# A nanobody against cyanobacterial ferredoxin

The target was ferredoxin from Cyanophyceae, possibly a single domain of it.

Target sequence: MTTATVNDCIQDCLECLRECEVCATACLTGEMSAMMAECVRLCHDCADLCDICARLMMRGSSVHQEACLACAKACELCAQECEKHSDHAVHCKTCAEACRQCAASCRAMAQAA

Starting nanobody, with both chains numbered sequentially: QVQLVESGGGLVQAGGSLRLACIASGRDFSLYIMAWFRQAPGKEREFVAAILQFSGTTYYGESVKGRFTISRDNAKNTVYLQMNRLKPEDTAVYFCAALRRISPDPYDPGNYSFWGQGTQVTVSS

In silico complex, binder last:
Amino acid sequence: MTTATVNDCIQDCLECLRECEVCATACLTGEMSAMMAECVRLCHDCADLCDICARLMMRGSSVHQEACLACAKACELCAQECEKHSDHAVHCKTCAEACRQCAASCRAMAQAA
Amino acid sequence: QVQLVESGGGLVQAGGSLRLACIASGRDFSLYIMAWFRQAPGKEREFVAAILQFSGTTYYGESVKGRFTISRDNAKNTVYLQMNRLKPEDTAVYFCAALRRISPDPYDPGNYSFWGQGTQVTVSS
């Protein structure tokens, strides 16, 4: 039961990491790249924290709950920014959805403390 | 772990309507794609409808488009399937399914991790 819940959160973080990296790269290489700077910065922050959070959960680290709180915050900020562009950029829409999923999952994980 | 229980099936005449409900037990219902599949005797499981967890975007199988409506109520942990203008071809066991992922195609039953036991819908001529 608990192991399955942790595995779900790990998977949400890994999917978010993937979508944030794809989104940041698409933002950097598109014609609107100058307008997407904040999105790129937030996607990279979010990707880094998702990576860290997933690894700490995999290890059963004593600090995984703190990492999950930071990851949730980064995902929420990233989702908010990407949603501003979702009408014009499919990669931002996909990324925002992954970030919302990951944020909710990470907050639930941290709440168990 | 999510447990799914369907209800609302039964016998109805062609042209009639039924509303199926699926109640999920467990936490995090709002994090799942919810779907309905159906299986007639001797046939493979067929996608009926799905609804995404955050956007609420809906998907329908071609044979039910325009007749069936999927909806969800996250406060009640319930997904619904409103079935209108039923045809004998709609006769099947209807299954509720749940998927905790963003990327996978909602049409593929192999992507779904949790399934209900099914509810029988029979449409008579």

All structures and binding effects here came from computer prediction, not from experiments.

## The CDR3 and CDR2 loops

We begin with P106->I + P109->E in the binder's CDR3. Neither proline had a known partner, since the starting design had no reliable pose. Grafting these mutations onto it loosened its predicted grip. The pose remained uncertain, so contacts offered no explanation, and the starting design stayed as our template, the best design so far.

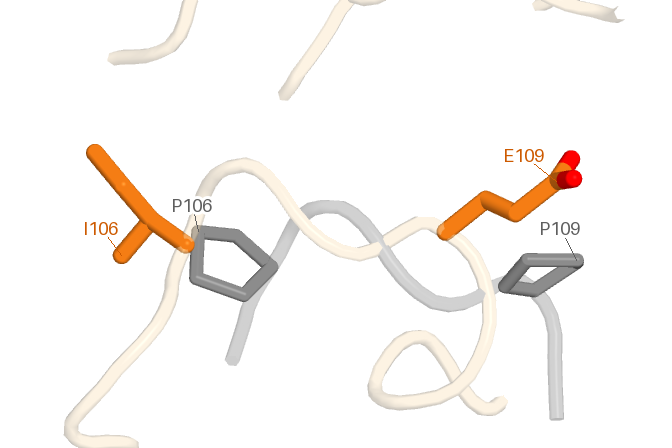
P106->I + P109->E, with no target residue near enough to draw; close-ups show old side chains in gray, new ones in orange and target residues in blue. Here and below, any dashes link polar atoms that lie close in one sampled model; the text goes by what most predictions agree on, which may be fewer bonds.

L52->K + T57->D changed CDR2, where contacts were equally undefined. The computed verdict was stabilizing, and this variant became the template. A credible pose emerged, with K52 forming a salt bridge to target E97 and D57 to target K93. Matching these neighboring opposite charges probably located the loop, though neither mutation could be credited alone.

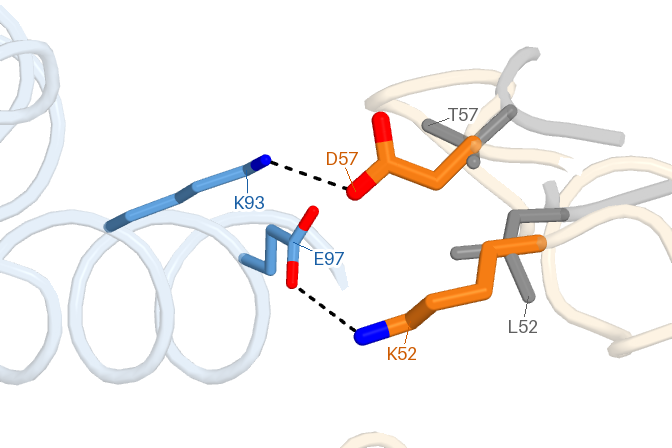
L52->K + T57->D beside target K93 and E97.

Next came Q53->Y + I102->L. Q53 hydrogen-bonded to target Q101, while I102 lay against target E15, E97, A98 and Q101, with a backbone hydrogen bond to E15. Carrying both mutations, the binder was predicted to attach far less firmly. No reliable pose remained. Tyrosine may have been too bulky, or leucine may have branched in the wrong place.

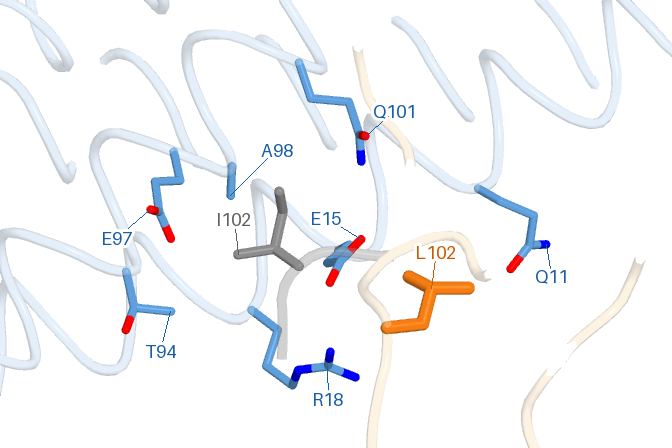
I102->L, overlaid on the earlier pose, near target E15, E97, A98 and Q101.

## Around target Q101 and the acidic residues

L31->N replaced a CDR1 leucine resting on target Q101 and A104. Adding it to the template greatly weakened the modelled grip, and the pose became uncertain. With only one mutation involved, we could infer that this spot preferred a nonpolar surface to a similarly sized polar amide.

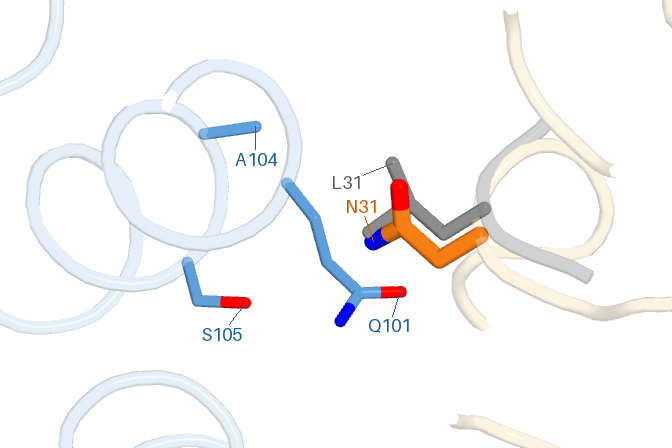
L31->N beside target Q101, A104 and S105.

L31->Y + R100->Y paired that leucine with a CDR3 arginine, which formed salt bridges to target D8 and D12 and a hydrogen bond to S105. The prediction was strongly destabilizing, with no dependable pose. Tyrosine could not replace the arginine's charge, a plausible cause that left its effect at 31 unknown.

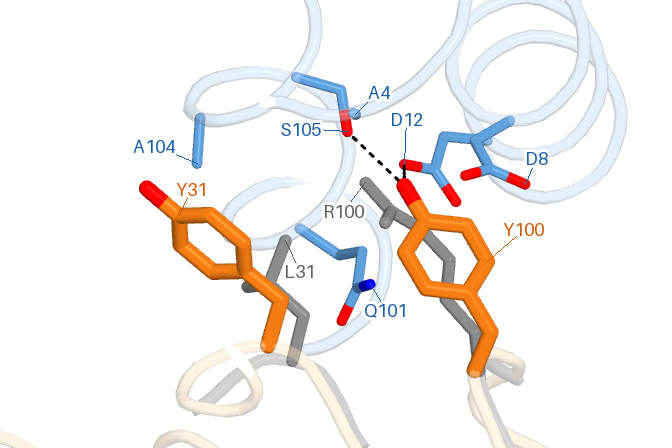
L31->Y + R100->Y near target D8, D12, Q101 and A104.

K52->Y + R101->S altered the lysine paired with target E97 and an arginine that bridged to target D12 while lying along Q11 and E15. This binder was expected to attach much less firmly. It had no settled pose, perhaps because it had shed positive charge against an acidic surface.

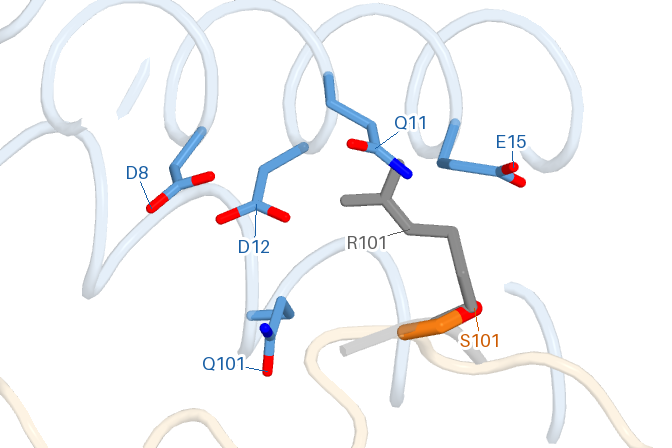
R101->S near target Q11, D12 and E15.

D57->W + R100->H changed the partners of target K93 and of target D8 and D12. Grafting them on sharply loosened the predicted grip, leaving the pose unresolved. Tryptophan is uncharged, and histidine is short and mostly neutral, so neither was likely to sustain the salt bridges.

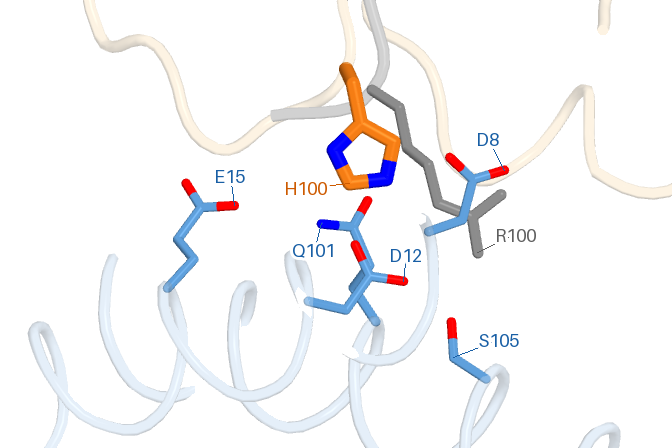
R100->H, overlaid on the earlier pose, near target D8 and D12.

R100->L + I102->F revisited the arginine at target D8 and D12 and the isoleucine between target E15 and Q101. The computed effect was heavily destabilizing, and no trustworthy pose was found. Lost charge, crowding by the ring, or both could have been responsible.

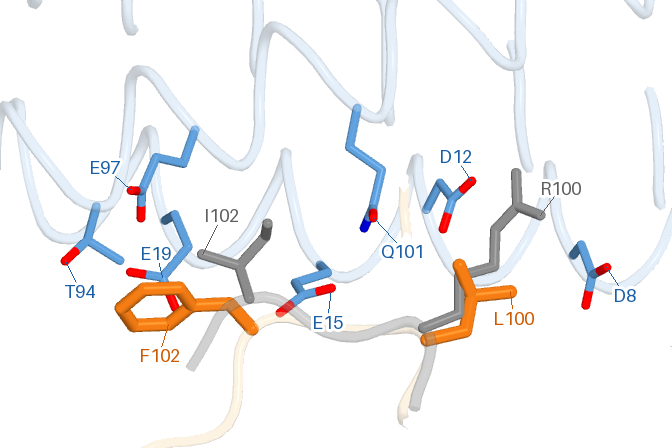
R100->L + I102->F, overlaid on the earlier pose, near target D8, D12, E15 and Q101.

In L31->V + S103->G, the leucine had covered target Q101 and A104, and the serine had hydrogen-bonded to target E19 and, through the backbone, E15. The variant was predicted to hold less firmly. V31 made a backbone hydrogen bond to Q101, while G103 had no steady partner. Binder R27 gained a salt bridge to target D8, and binder R100 a backbone bond to Q101, apparently too little to offset the lost packing and serine bonds.

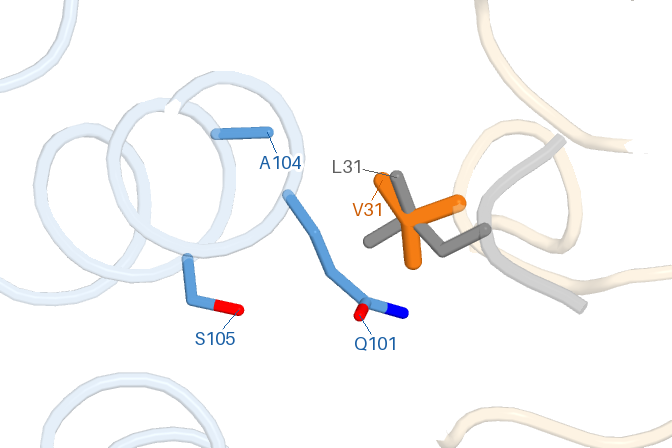
L31->V beside target Q101, A104 and S105.

L31->S + I102->K changed two nonpolar residues that both leaned on target Q101. On the template, they greatly loosened the modelled grip, and no clear pose survived. Although lysine might seem suited to the nearby glutamates, losing nonpolar packing at either position may have mattered more.

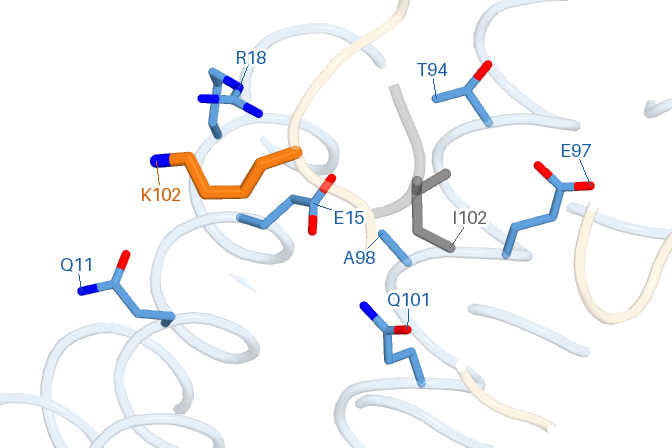
I102->K, overlaid on the earlier pose, near target E15, E97 and Q101.

K52->T + S103->N altered the partners of target E97 and of target E15 and E19. The predicted verdict was severely destabilizing, with the pose uncertain. Threonine could not form lysine's salt bridge, and asparagine may have fitted poorly in the serine's place.

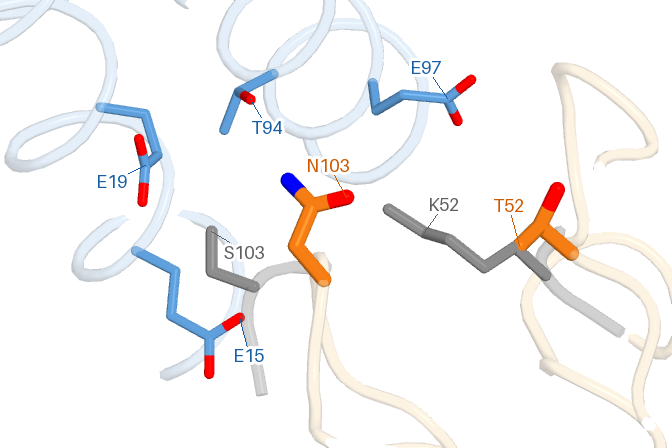
K52->T + S103->N near target E15, E19 and E97.

## CDR1 and the neighboring loops

L31->F + I33->R combined the leucine on target Q101 and A104 with an isoleucine that had no steady target contact. Carrying these, the binder was predicted to attach more firmly, and it became the template. F31 extended the packing to target S105, R33 found no lasting partner, and binder F54 lost contact with the target's own R100. The broader ring was a plausible cause, though arginine's charge might also have helped near an acidic face.

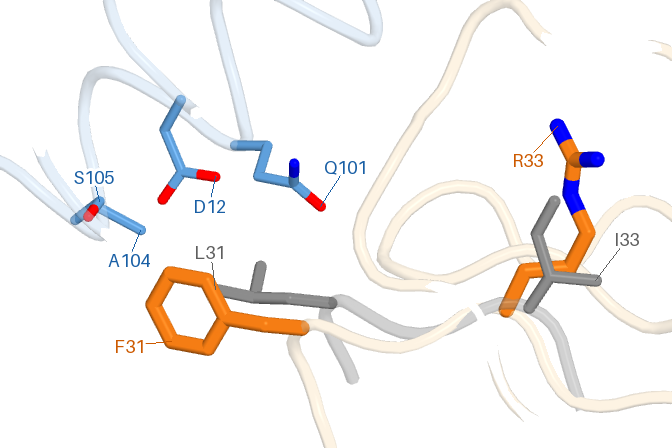
L31->F + I33->R near target D12, Q101, A104 and S105.

F54->Y + I102->A changed a CDR2 ring on target Q101 and A104 and the isoleucine on target E15, E97, A98 and Q101. Grafting them on loosened the computed grip. Y54 lay against the target's R100 and Q101, leaving A104. A102 kept the backbone bond to E15 but packed only on E97 and A98. Reduced packing probably outweighed a new backbone bond between binder F31 and target Q101.

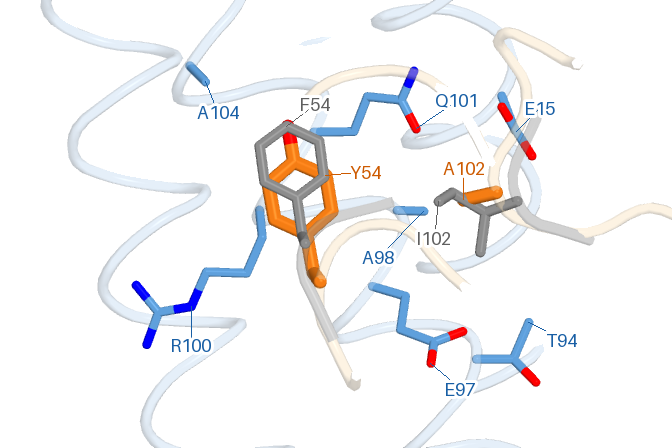
F54->Y + I102->A near target E15, E97, A98, R100, Q101 and A104.

P104->L replaced a CDR3 proline that only grazed target E15. The prediction was stabilizing, and the template took on this mutation. L104 made no steady contact, but binder D28 no longer sat close to the like-charged target D8. The benefit may have been indirect, with a freer loop letting the binder settle differently.

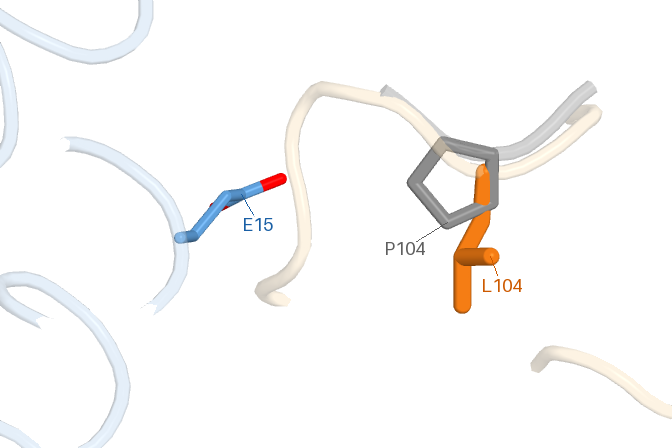
P104->L beside target E15.

Y32->R + F54->H involved a tyrosine just brushing target D8 and the ring on target Q101 and A104. With them, the binder was expected to attach far less firmly, and its pose became unreliable. Histidine may have been too polar for that patch, or arginine may have disturbed CDR1.

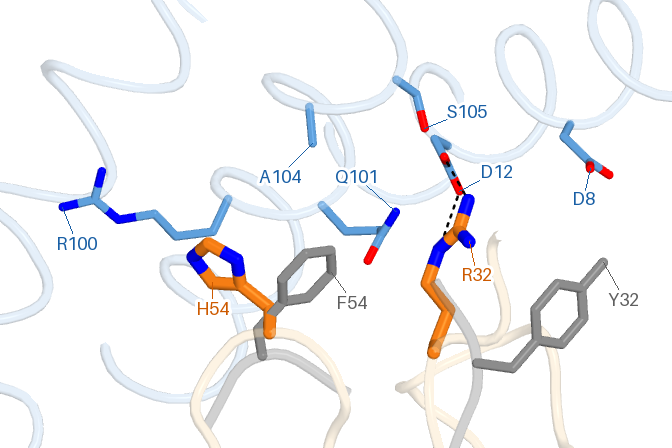
Y32->R + F54->H near target D8, D12, Q101 and A104.

F31->L + K52->L restored two starting residues, replacing the ring on target Q101, A104 and S105 and the lysine paired with target E97. This greatly loosened the predicted grip. L31 touched only Q101, with packing and a backbone bond, L52 scarcely reached E97, and binder R27 lost its bridge to target D8. New contacts from binder F54 to target R100, and from binder R100 to target S105, apparently could not compensate.

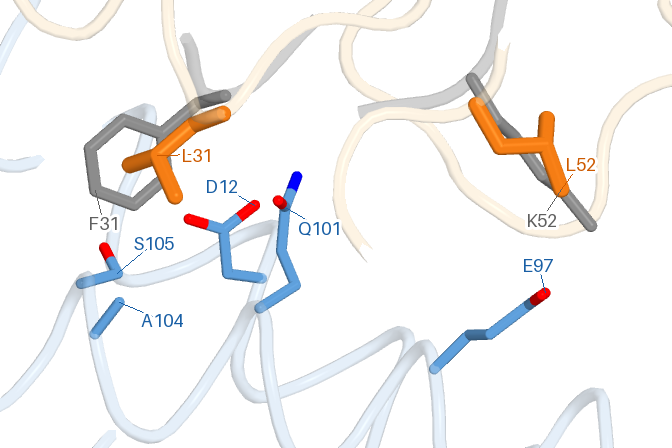
F31->L + K52->L near target E97, Q101, A104 and S105.

R27->K + R100->G changed two binder arginines that bridged to target D8, with R100 also engaging D12 and, through the backbone, Q101. The computed verdict was strongly destabilizing, with no secure pose. Since lysine kept its charge and glycine had no side chain, the glycine was the likelier cause.

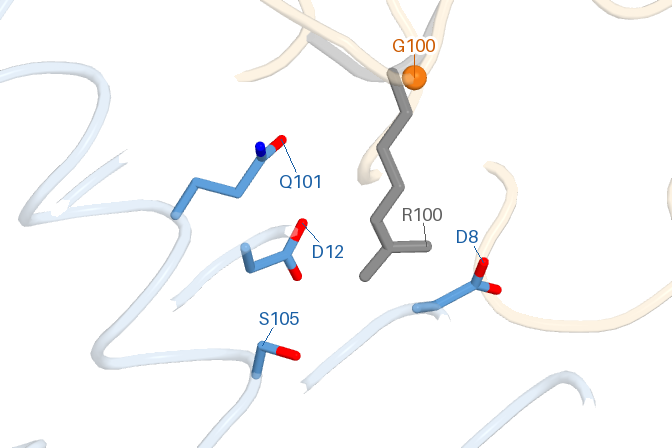
R100->G, overlaid on the earlier pose, near target D8, D12, Q101 and S105.

## The whole interface

The best design carried L31->F + I33->R + L52->K + T57->D + P104->L. It was predicted to bind far better than the starting nanobody, with a confidently modelled interface.

Final sequence: QVQLVESGGGLVQAGGSLRLACIASGRDFSFYRMAWFRQAPGKEREFVAAIKQFSGDTYYGESVKGRFTISRDNAKNTVYLQMNRLKPEDTAVYFCAALRRISLDPYDPGNYSFWGQGTQVTVSS

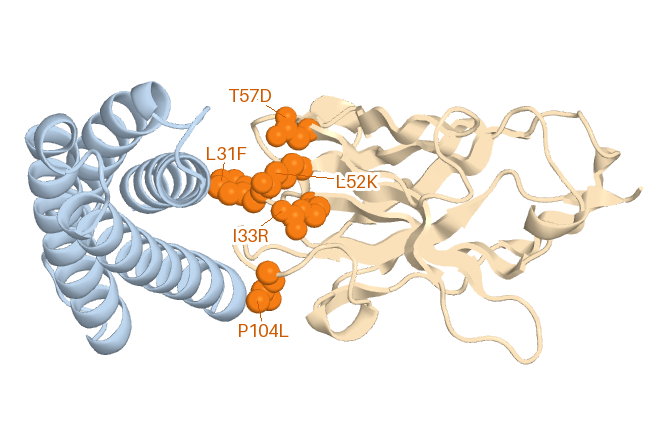
The final complex, with the target pale blue, the binder pale orange and side chains that differ from the start as orange spheres.

So what did this target want? The predictions favored complementary charges along its helices: binder R27, R100 and R101 facing the acidic D8, D12 and E15, binder K52 at target E97, and binder D57 at target K93.

They also favored nonpolar packing around target Q101, with phenylalanines at binder positions 31 and 54 covering A104, and isoleucine at 102 reaching from E15 to E97 and Q101. Binder Q53 and S103 supplied hydrogen bonds to target Q101 and E15. Away from direct contact, leucine was preferred to proline at 104.

The predictions argued against removing the salt-bridging charges, especially binder R100, putting a small polar residue at 31, or reshaping I102. Most of those warnings came from paired mutations, so they were firmer for the combinations than for any one position.